A leucine standing at the start of a helix, just past a glycine-rich hairpin loop, was the landmark of this site, with charged side chains on either flank. The target was a helix-hairpin-helix domain-containing protein from Gammaproteobacteria, and the binder was a helical minibinder of 87 residues. Every structure and every judgment of binding here was computed, and none was measured.

Target sequence: MNPASKLGATLAACALLVSSAWAGEPVDINTASTAQLAAALDGIGESKAQAIVDYRDRHGPFRHIDELVKVKGIGLNTVDRNRDAIIIQATGASKAKPKKAET

Starting binder: SKYEEEFDGMSDEQQINKGYDYLEIFLKKMKKKSEENDEYESMISDAEKVRKDFKKWRKNPNLSEKELKKFRRYRTFLIIILDEFLP

Predicted complex (target, then binder):
């Protein structure tokens, strides 16, 4: 919370609306909405974000970030630029080991 | 995948030579499919760029550190498309 805390009051509503997926918080390509994908990923607008959702609906969930190269309009450079912003979350859709820190 | 295992058994130069051959096969197949469907246009464009660089590297095998980094990205891309479209 501290890195975003000076923006917390103003961005609290925005974070609730957007499910914040900026450079410090990656987006899950298997669960994110079209709007979340387009907001979080560089070089991916609404049309390409829809293509991601359409692809996973037709072919099943992505198993690797690099499989995005199979999506229409998404190429090697786009995946590489966004690699740090993309995850495949194990919670809910895959196996997960959420480690609750002892704090 | 069988392609990842095959490439893991090769030197970088061997992977470039074999990858070029696979890219030729892939592009011929996918360009035919794309005549009726634009779903694969970006993938074909990427594969053509990769083939161009592999062709260059076959003739000049002394890759810079920057080119080696690019080669590793291309290898990953190649394995993914081969597993999907040339199983």
């Amino acid at each position: 919370m501290n890195p975003a805390s000076k923006l917390g009051a103003t961005l609290a509503a925005c974070a609730l609306l957007v499910s914040s997926a900026w450079a410090g918080e990656p987006v899950d390509i298997n669960t994110a909405s079209t709007a979340q994908l387009a907001a979080a990923l560089d070089g991916i607008g609404e049309s390409k974000a829809q293509a991601i959702v359409d692809y996973r609906d037709r072919h099943g969930p992505f198993r690797h970030i690099d499989e995005l190269v199979k999506v229409k309009g998404i190429g090697l450079n786009t995946v590489d630029r966004n690699r740090d912003a993309i995850i495949i979350q194990a919670t809910g859709a895959s196996k997960a080991k959420p480690k609750k820190a002892e704090t | 995948s069988k392609y990842e295992e095959e490439f893991d058994g090769m030197s970088d130069e061997q992977q470039i030579n074999k990858g070029y051959d696979y890219l030729e096969i892939f592009l011929k197949k996918m360009k035919k499919k794309s005549e009726e469907n634009d779903e694969y246009e970006s993938m074909i464009s990427d594969a053509e760029k990769v083939r161009k660089d592999f062709k260059k590297w076959r003739k000049n095998p002394n890759l810079s550190e920057k080119e080696l980094k690019k080669f590793r990205r291309y290898r990953t891309f190649l394995i993914i498309i081969l597993d999907e479209f040339l199983p």

That leucine, the target's Leu76, initially lay against the binder's Asp46, Tyr74 and Phe77. The binder's third helix and the loop before it met the hairpin at Lys72, Gly73 and Gly75, while its fourth helix crossed the target's Asp66, Val69, Lys70 and Asp80. A script chose the swaps, all in the binder, and each variant was built on and compared with the baseline, the best design up to that point.

With E39K and F77Y, predicted affinity fell below the baseline. The binder's Phe77 had rested on the target's Val69 and Leu76, and its loop residue Glu39 had grazed His59 and Lys72. The variant could not be placed reliably. A hydroxyl may have been unwelcome in that greasy patch, or the new lysine may have been repelled by Lys72.

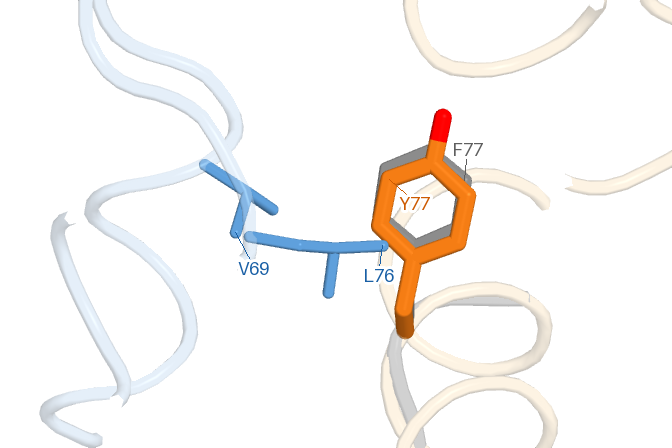
F77Y beside the target's Val69 and Leu76, overlaid on the earlier pose, with the old side chain gray, the new one orange and target residues blue. The close-ups each come from a single predicted structure, whose polar contacts are dashed; a bond that most other predictions lack is treated as absent in the text.

Following D38E and R73F, the modelled complex was far less stable. Both swaps altered salt bridges, from the binder's Asp38 to the target's Lys72 and from its Arg73 to the target's Asp80. Glutamate kept the charge but lengthened the reach, while phenylalanine gave up the charge altogether. With no trustworthy pose, I could not apportion the damage.

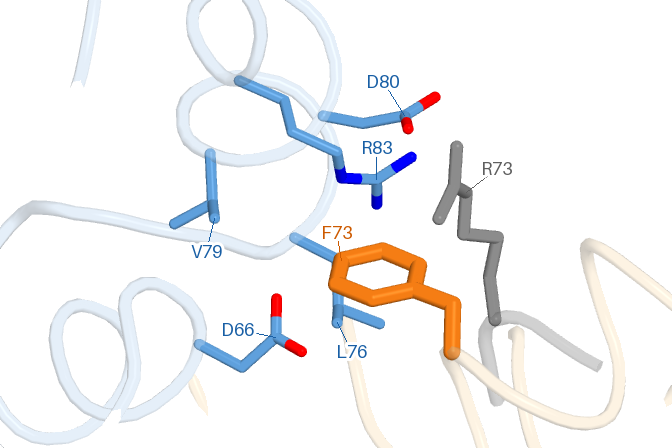
R73F with the target's Leu76, Asp80 and Arg83.

For E39D, M43F and R73L, the predicted verdict was much worse. Leucine could not replace the salt bridge to the target's Asp80, and a rigid ring replaced the flexible Met43 that had lain against the target's Lys70. Position 39, which also got shorter, had made only marginal contact. No clear binding mode emerged to distinguish these effects.

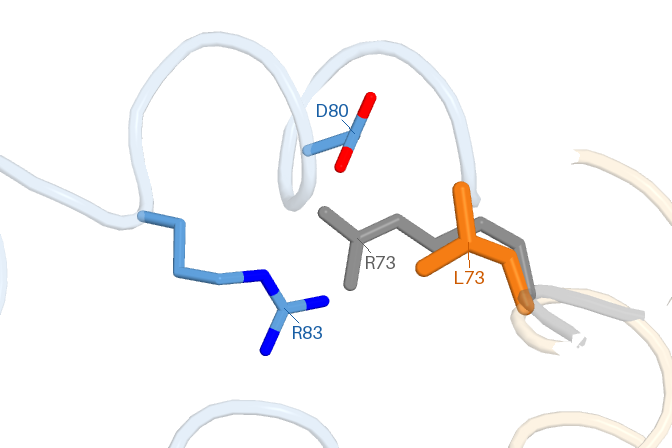
R73L overlaid on the earlier pose, near the target's Asp80 and Arg83.

K49L and R73Y improved predicted affinity over the baseline. The binder's Arg73 had paired with Asp80, but at the price of sitting near the target's positive Arg83. Tyrosine removed that like-charge encounter, lay against the target's Leu76 and Asp80, and hydrogen-bonded to the Leu76 backbone. Position 49 made no lasting contact before or after, so I suspected the tyrosine, although it was not tested alone. Both swaps entered the baseline.

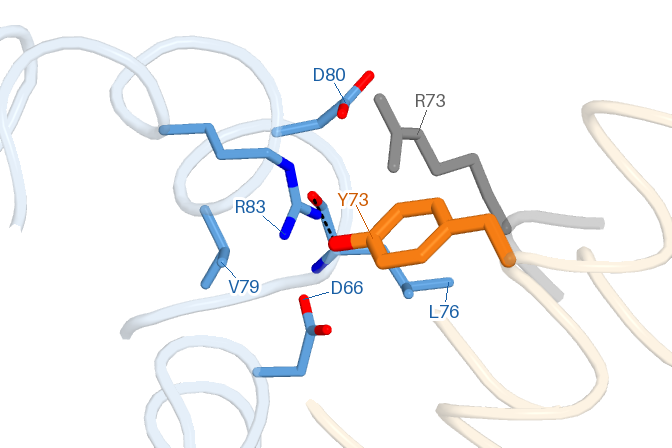
R73Y with the target's Leu76, Val79, Asp80 and Arg83.

After D38E and E39D, the computed complex was much less stable. These neighbors in the binder's loop merely traded side-chain lengths, yet no dependable pose remained. Since Asp38 had bridged to the target's Lys72 and Glu39 had only brushed it, the likelier explanation was that the bridge needed aspartate's shorter reach.

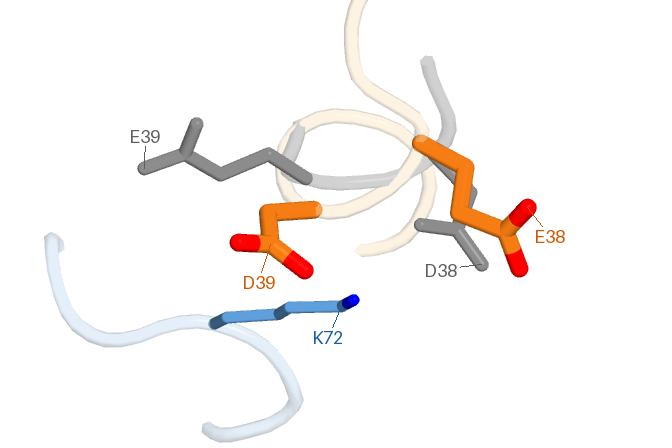
D38E and E39D overlaid on the earlier pose, beside the target's Lys72.

The prediction for D12V, Y73R and E84M was far worse. The restored arginine lost tyrosine's hold on the target's Leu76 and Asp80 and lay against Arg83, positive beside positive. Methionine still touched the target's Lys70 but could not reproduce Glu84's salt bridge. The binder's Ser42 also lost its contact and backbone hydrogen bond with the target's Gly73. Position 12 stayed clear of the interface.

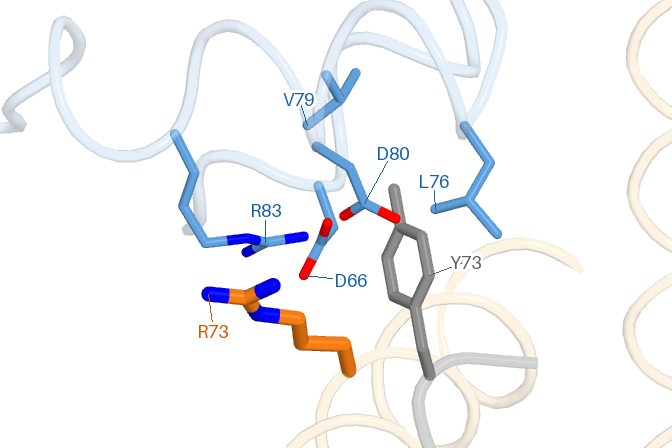
Y73R with the target's Leu76, Asp80 and Arg83.

Y73R with E84A lowered predicted affinity. Here the arginine did form its salt bridge with the target's Asp80, but the bond to the Leu76 backbone was gone. Alanine scarcely reached the target's Lys70, and the binder's Ser42 no longer nestled against Gly73. The recovered bridge apparently could not pay for those losses.

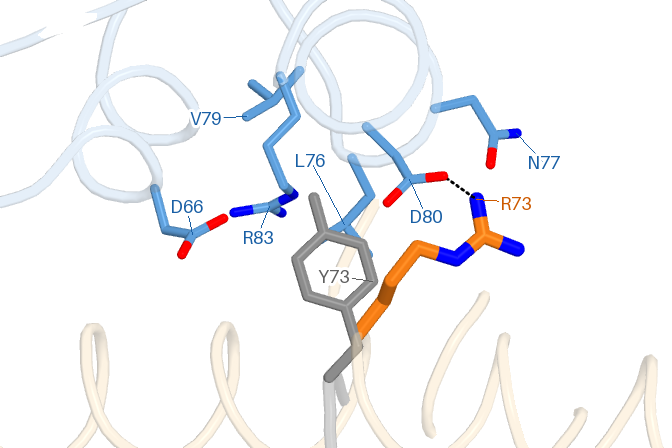
Y73R amid the target's Leu76, Asn77, Asp80 and Arg83.

Following E39T, Y73A and E84G, the modelled complex was far less stable, and its arrangement was uncertain. The swaps removed the ring that had met the target's Leu76 and Asp80, the acid paired with Lys70, and a weakly engaged acid near Lys72. Glycine may also have loosened the binder's fourth helix.

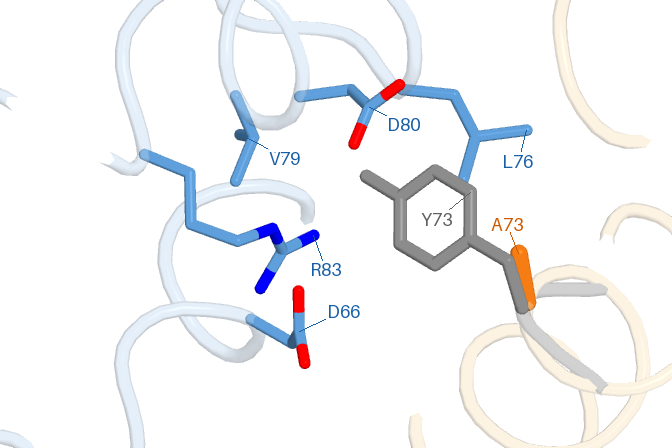
Y73A overlaid on the earlier pose, near the target's Leu76 and Asp80.

E36D, M43I and K56E came out much worse in the prediction, without a credible pose. Of these binder positions, only Met43 had steadily touched the target, at Lys70. Isoleucine is shorter and branches near the backbone, so it may have fitted that lysine poorly. The other swaps could have acted through the binder's fold or overall charge.

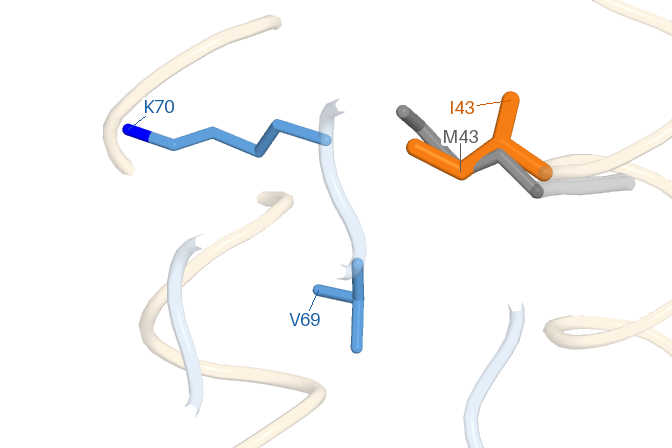
M43I overlaid on the earlier pose, beside the target's Val69 and Lys70.

With D38E, E39Q and E84A, expected affinity dropped sharply. The acid paired with the target's Lys72 was lengthened, its neighbor was neutralized, and the acid paired with Lys70 was removed. The binder found no convincing position, as in the earlier variants containing D38E, though that swap always had company.

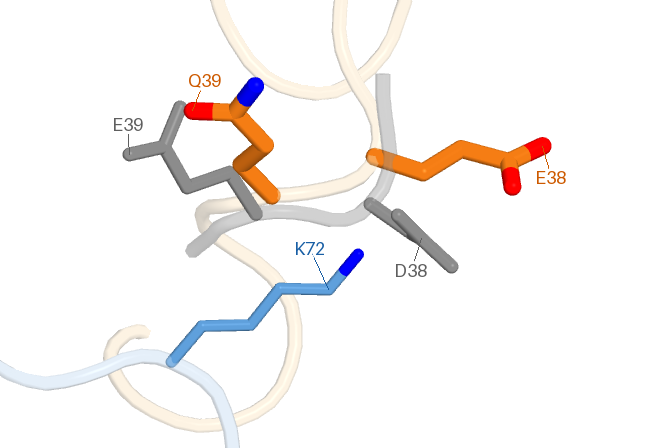
D38E and E39Q overlaid on the earlier pose, beside the target's Lys72.

After S42D and Y74M, the computed complex was much less stable and could not be modelled with assurance. The binder's Ser42 had hydrogen-bonded to the backbone of the target's Gly73, and its Tyr74 had covered Leu76. A carboxylate may have been costly to press against the hairpin, and methionine offered the leucine no flat ring.

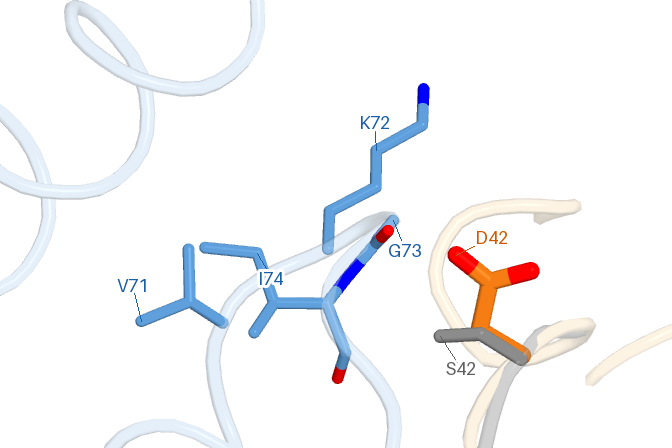
S42D overlaid on the earlier pose, at the target's hairpin from Val71 to Ile74.

For D46M, F77L and I80V, the predicted call was far worse. The binder's Asp46 had touched the target's Gly75 and Leu76 and hydrogen-bonded to the leucine's backbone. An acid suits the exposed amides at the start of a helix, and methionine is a poor substitute. The other swaps shrank the side chains covering the target's Val69, Leu76, Asp66 and Lys70. No reliable pose showed which mattered most.

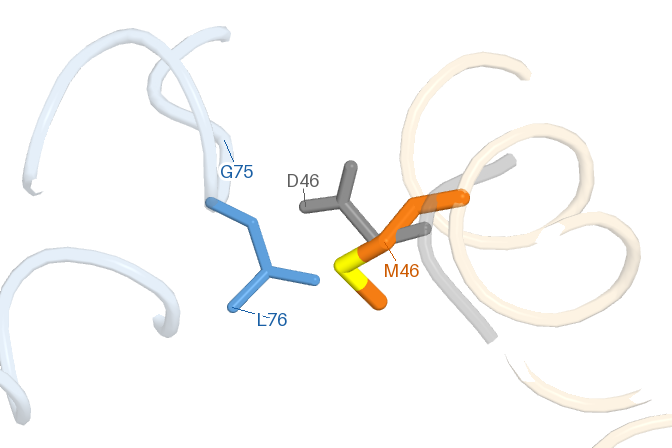
D46M overlaid on the earlier pose, beside the target's Gly75 and Leu76.

I25K, S42T and E84D raised predicted affinity. Threonine gave up serine's hydrogen bond but lay against both Gly73 and Ile74 of the target, suggesting that a snug fit could stand in for that bond. The shorter Asp84 kept the salt bridge to the target's Lys70, and position 25 had no steady contact either way. Credit could not be divided, and all three were carried forward.

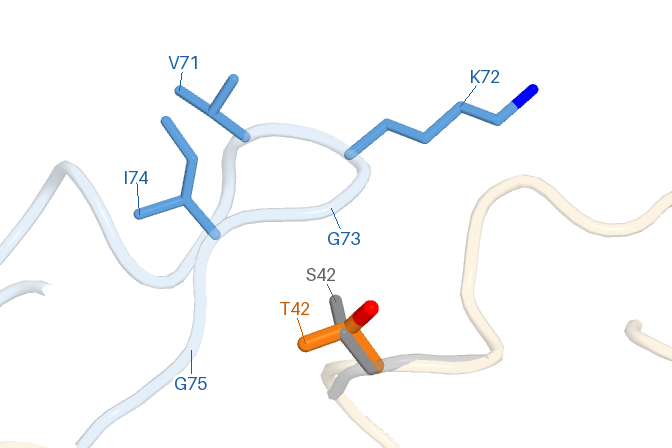
S42T with the target's Lys72, Gly73, Ile74 and Gly75.

Following E4A, T42V and L49M, the modelled complex was more stable. Valine, shaped like threonine but without a hydroxyl, kept the contact with the target's Gly73 and lost that with Ile74. Met49 just reached the target's Leu76, and position 4 remained away from the interface. These small contact changes did not really explain the gain. This variant became the baseline.

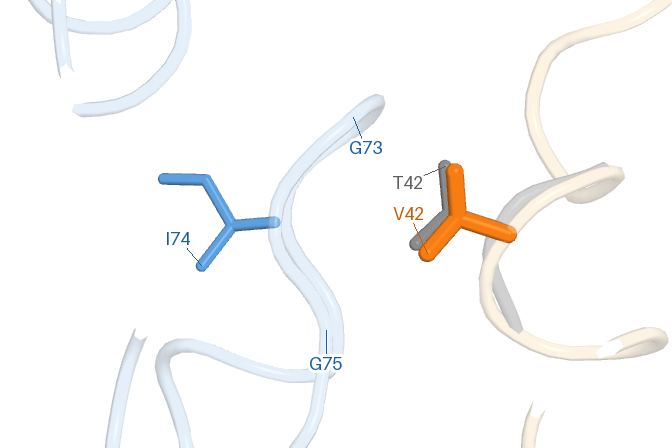
T42V with the target's Gly73, Ile74 and Gly75.

E39A, V42H and T76N were predicted to be far worse. Histidine left the target's Gly73 for Val71 and Lys72, hydrogen-bonding to the backbones of Val69 and Val71. The binder's Asn76 hydrogen-bonded to the target's Asp66, where threonine had simply rested, and Ala39 lost faint contacts with Arg58 and Lys72. The binder's Met49 and Tyr73 also gained contacts with Leu76 and Arg83, respectively. The added bonds did not rescue the variant, perhaps because the bulky histidine changed how the binder sat.

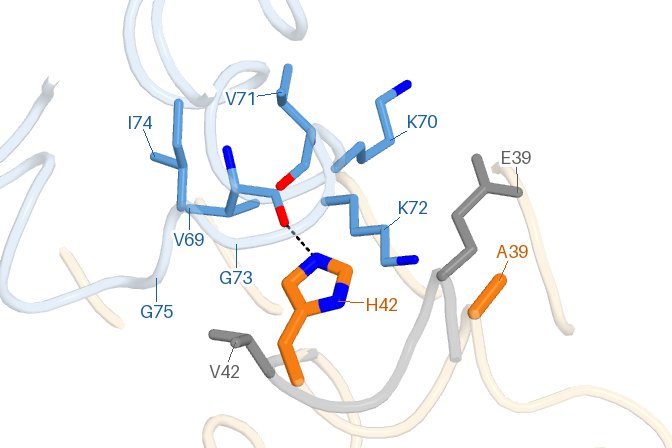
V42H and E39A, with the target's Val69, Val71, Lys72 and Gly73.

With D38N and T76V, predicted affinity declined. The binder's Val76 touched the target's Asp66 much as threonine had, whereas the neutral Asn38 lost the salt bridge and only skimmed Lys72. The missing charge seemed the likelier cause, since asparagine is nearly the same size as aspartate.

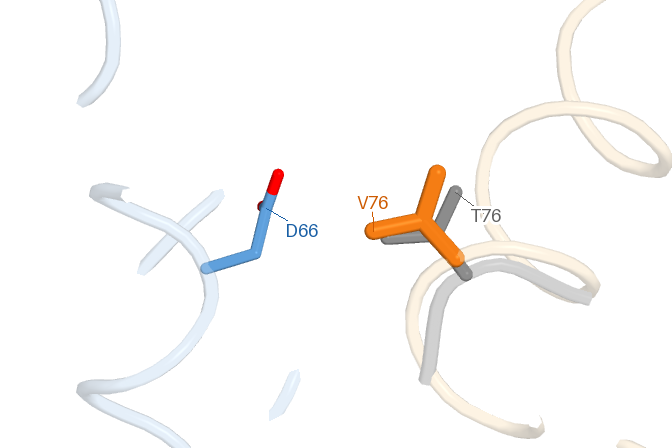
T76V beside the target's Asp66.

After D46R and D84E, the computed complex was far less stable, with no well-defined pose. Glutamate at binder position 84 had paired with the target's Lys70 in earlier baselines, so suspicion fell on arginine. It put a long, positive side chain where Asp46 had bonded to the target's Leu76 backbone, at the partly positive end of a helix.

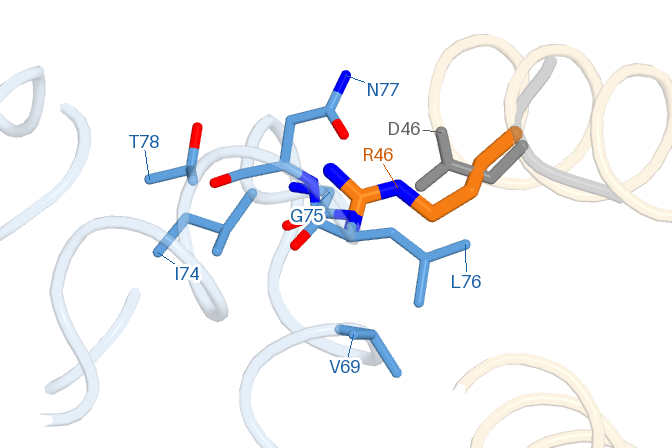
D46R overlaid on the earlier pose, near the target's Gly75, Leu76 and Asn77.

For V42T and Y74R, the predicted outcome was much worse. Arg74 still touched the target's Leu76 and bridged to Asp80, but it came close to Arg83. The binder's Tyr73 lost its hydrogen bond and its contacts with Leu76 and Asp80, meeting Arg83 instead. Met49 settled against Leu76, while Thr42 only grazed the target's Ile74 and Gly75. Threonine had been tolerated earlier, so I inferred that the arginine had displaced its neighbor.

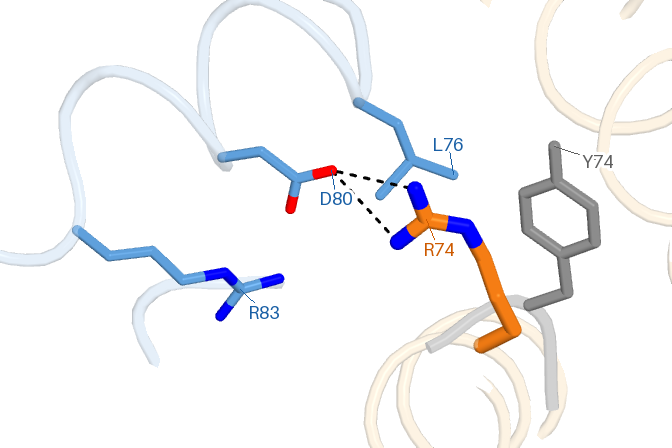
Y74R with the target's Leu76, Asp80 and Arg83.

M49Q, Y73F and I80M sharply reduced predicted affinity. Phenylalanine spread across the target's Asp66, Leu76, Val79 and Asp80 but, lacking a hydroxyl, made no hydrogen bond to the Leu76 backbone. The binder's Met80 kept isoleucine's contacts with the target's Asp66, Glu67 and Lys70, and Gln49 lost a slight touch on Leu76. The missing hydroxyl was a plausible cause, though it was not isolated.

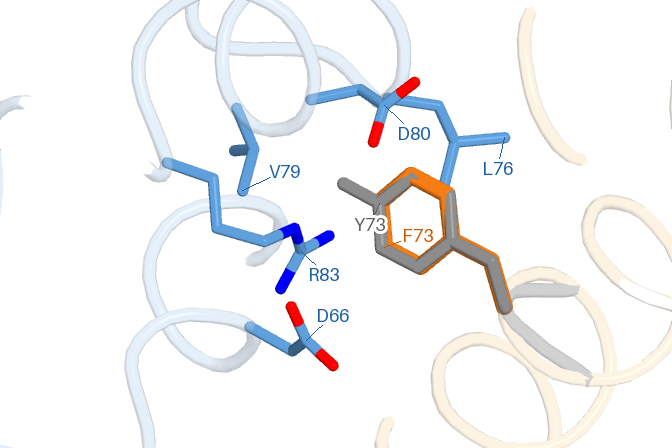
Y73F with the target's Asp66, Leu76, Val79 and Asp80, the old binder overlaid on the new pose.

The best design overall was the baseline reached with E4A, T42V and L49M. Relative to the start, it carried E4A, I25K, S42V, K49M, R73Y and E84D. It was predicted to bind far better, and its interface was modelled with confidence.

Final binder: SKYAEEFDGMSDEQQINKGYDYLEKFLKKMKKKSEENDEYEVMISDAEMVRKDFKKWRKNPNLSEKELKKFRYYRTFLIIILDDFLP

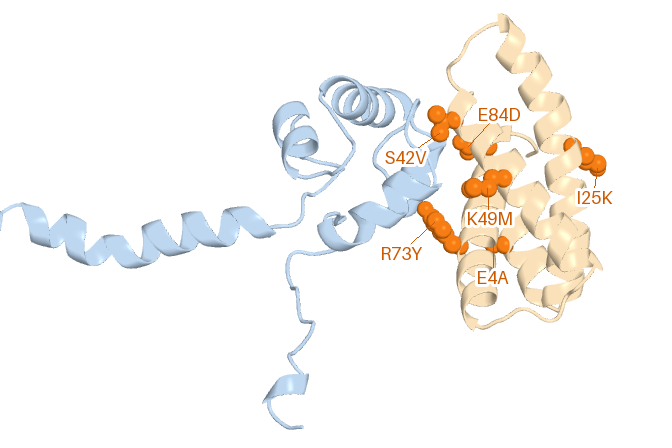
The whole final complex, with the target pale blue, the binder pale orange and side chains that differ from the start as orange spheres.

The predictions favored a binder that surrounded the target's Leu76 and satisfied its backbone. That meant aromatic side chains at binder positions 73, 74 and 77, with hydrogen bonds from Tyr73 and Asp46. They favored acids facing the target's lysines: Asp38 for Lys72, and aspartate or glutamate at 84 for Lys70. A small, uncharged residue at 42, valine in the best design, suited the hairpin at Gly73. The binder's Met43, Thr76 and Ile80 completed the cover over the target's Lys70, Asp66 and Glu67.

Because swaps came in groups, the warnings were inferences. The predictions argued against arginine near the target's Arg83 or the start of the Leu76 helix, and against bulk or charge at binder position 42. They also disfavored lengthening or neutralizing the binder's Asp38, removing its acid at 84, or giving up the hydroxyl of its Tyr73, even for a wider spread of contacts.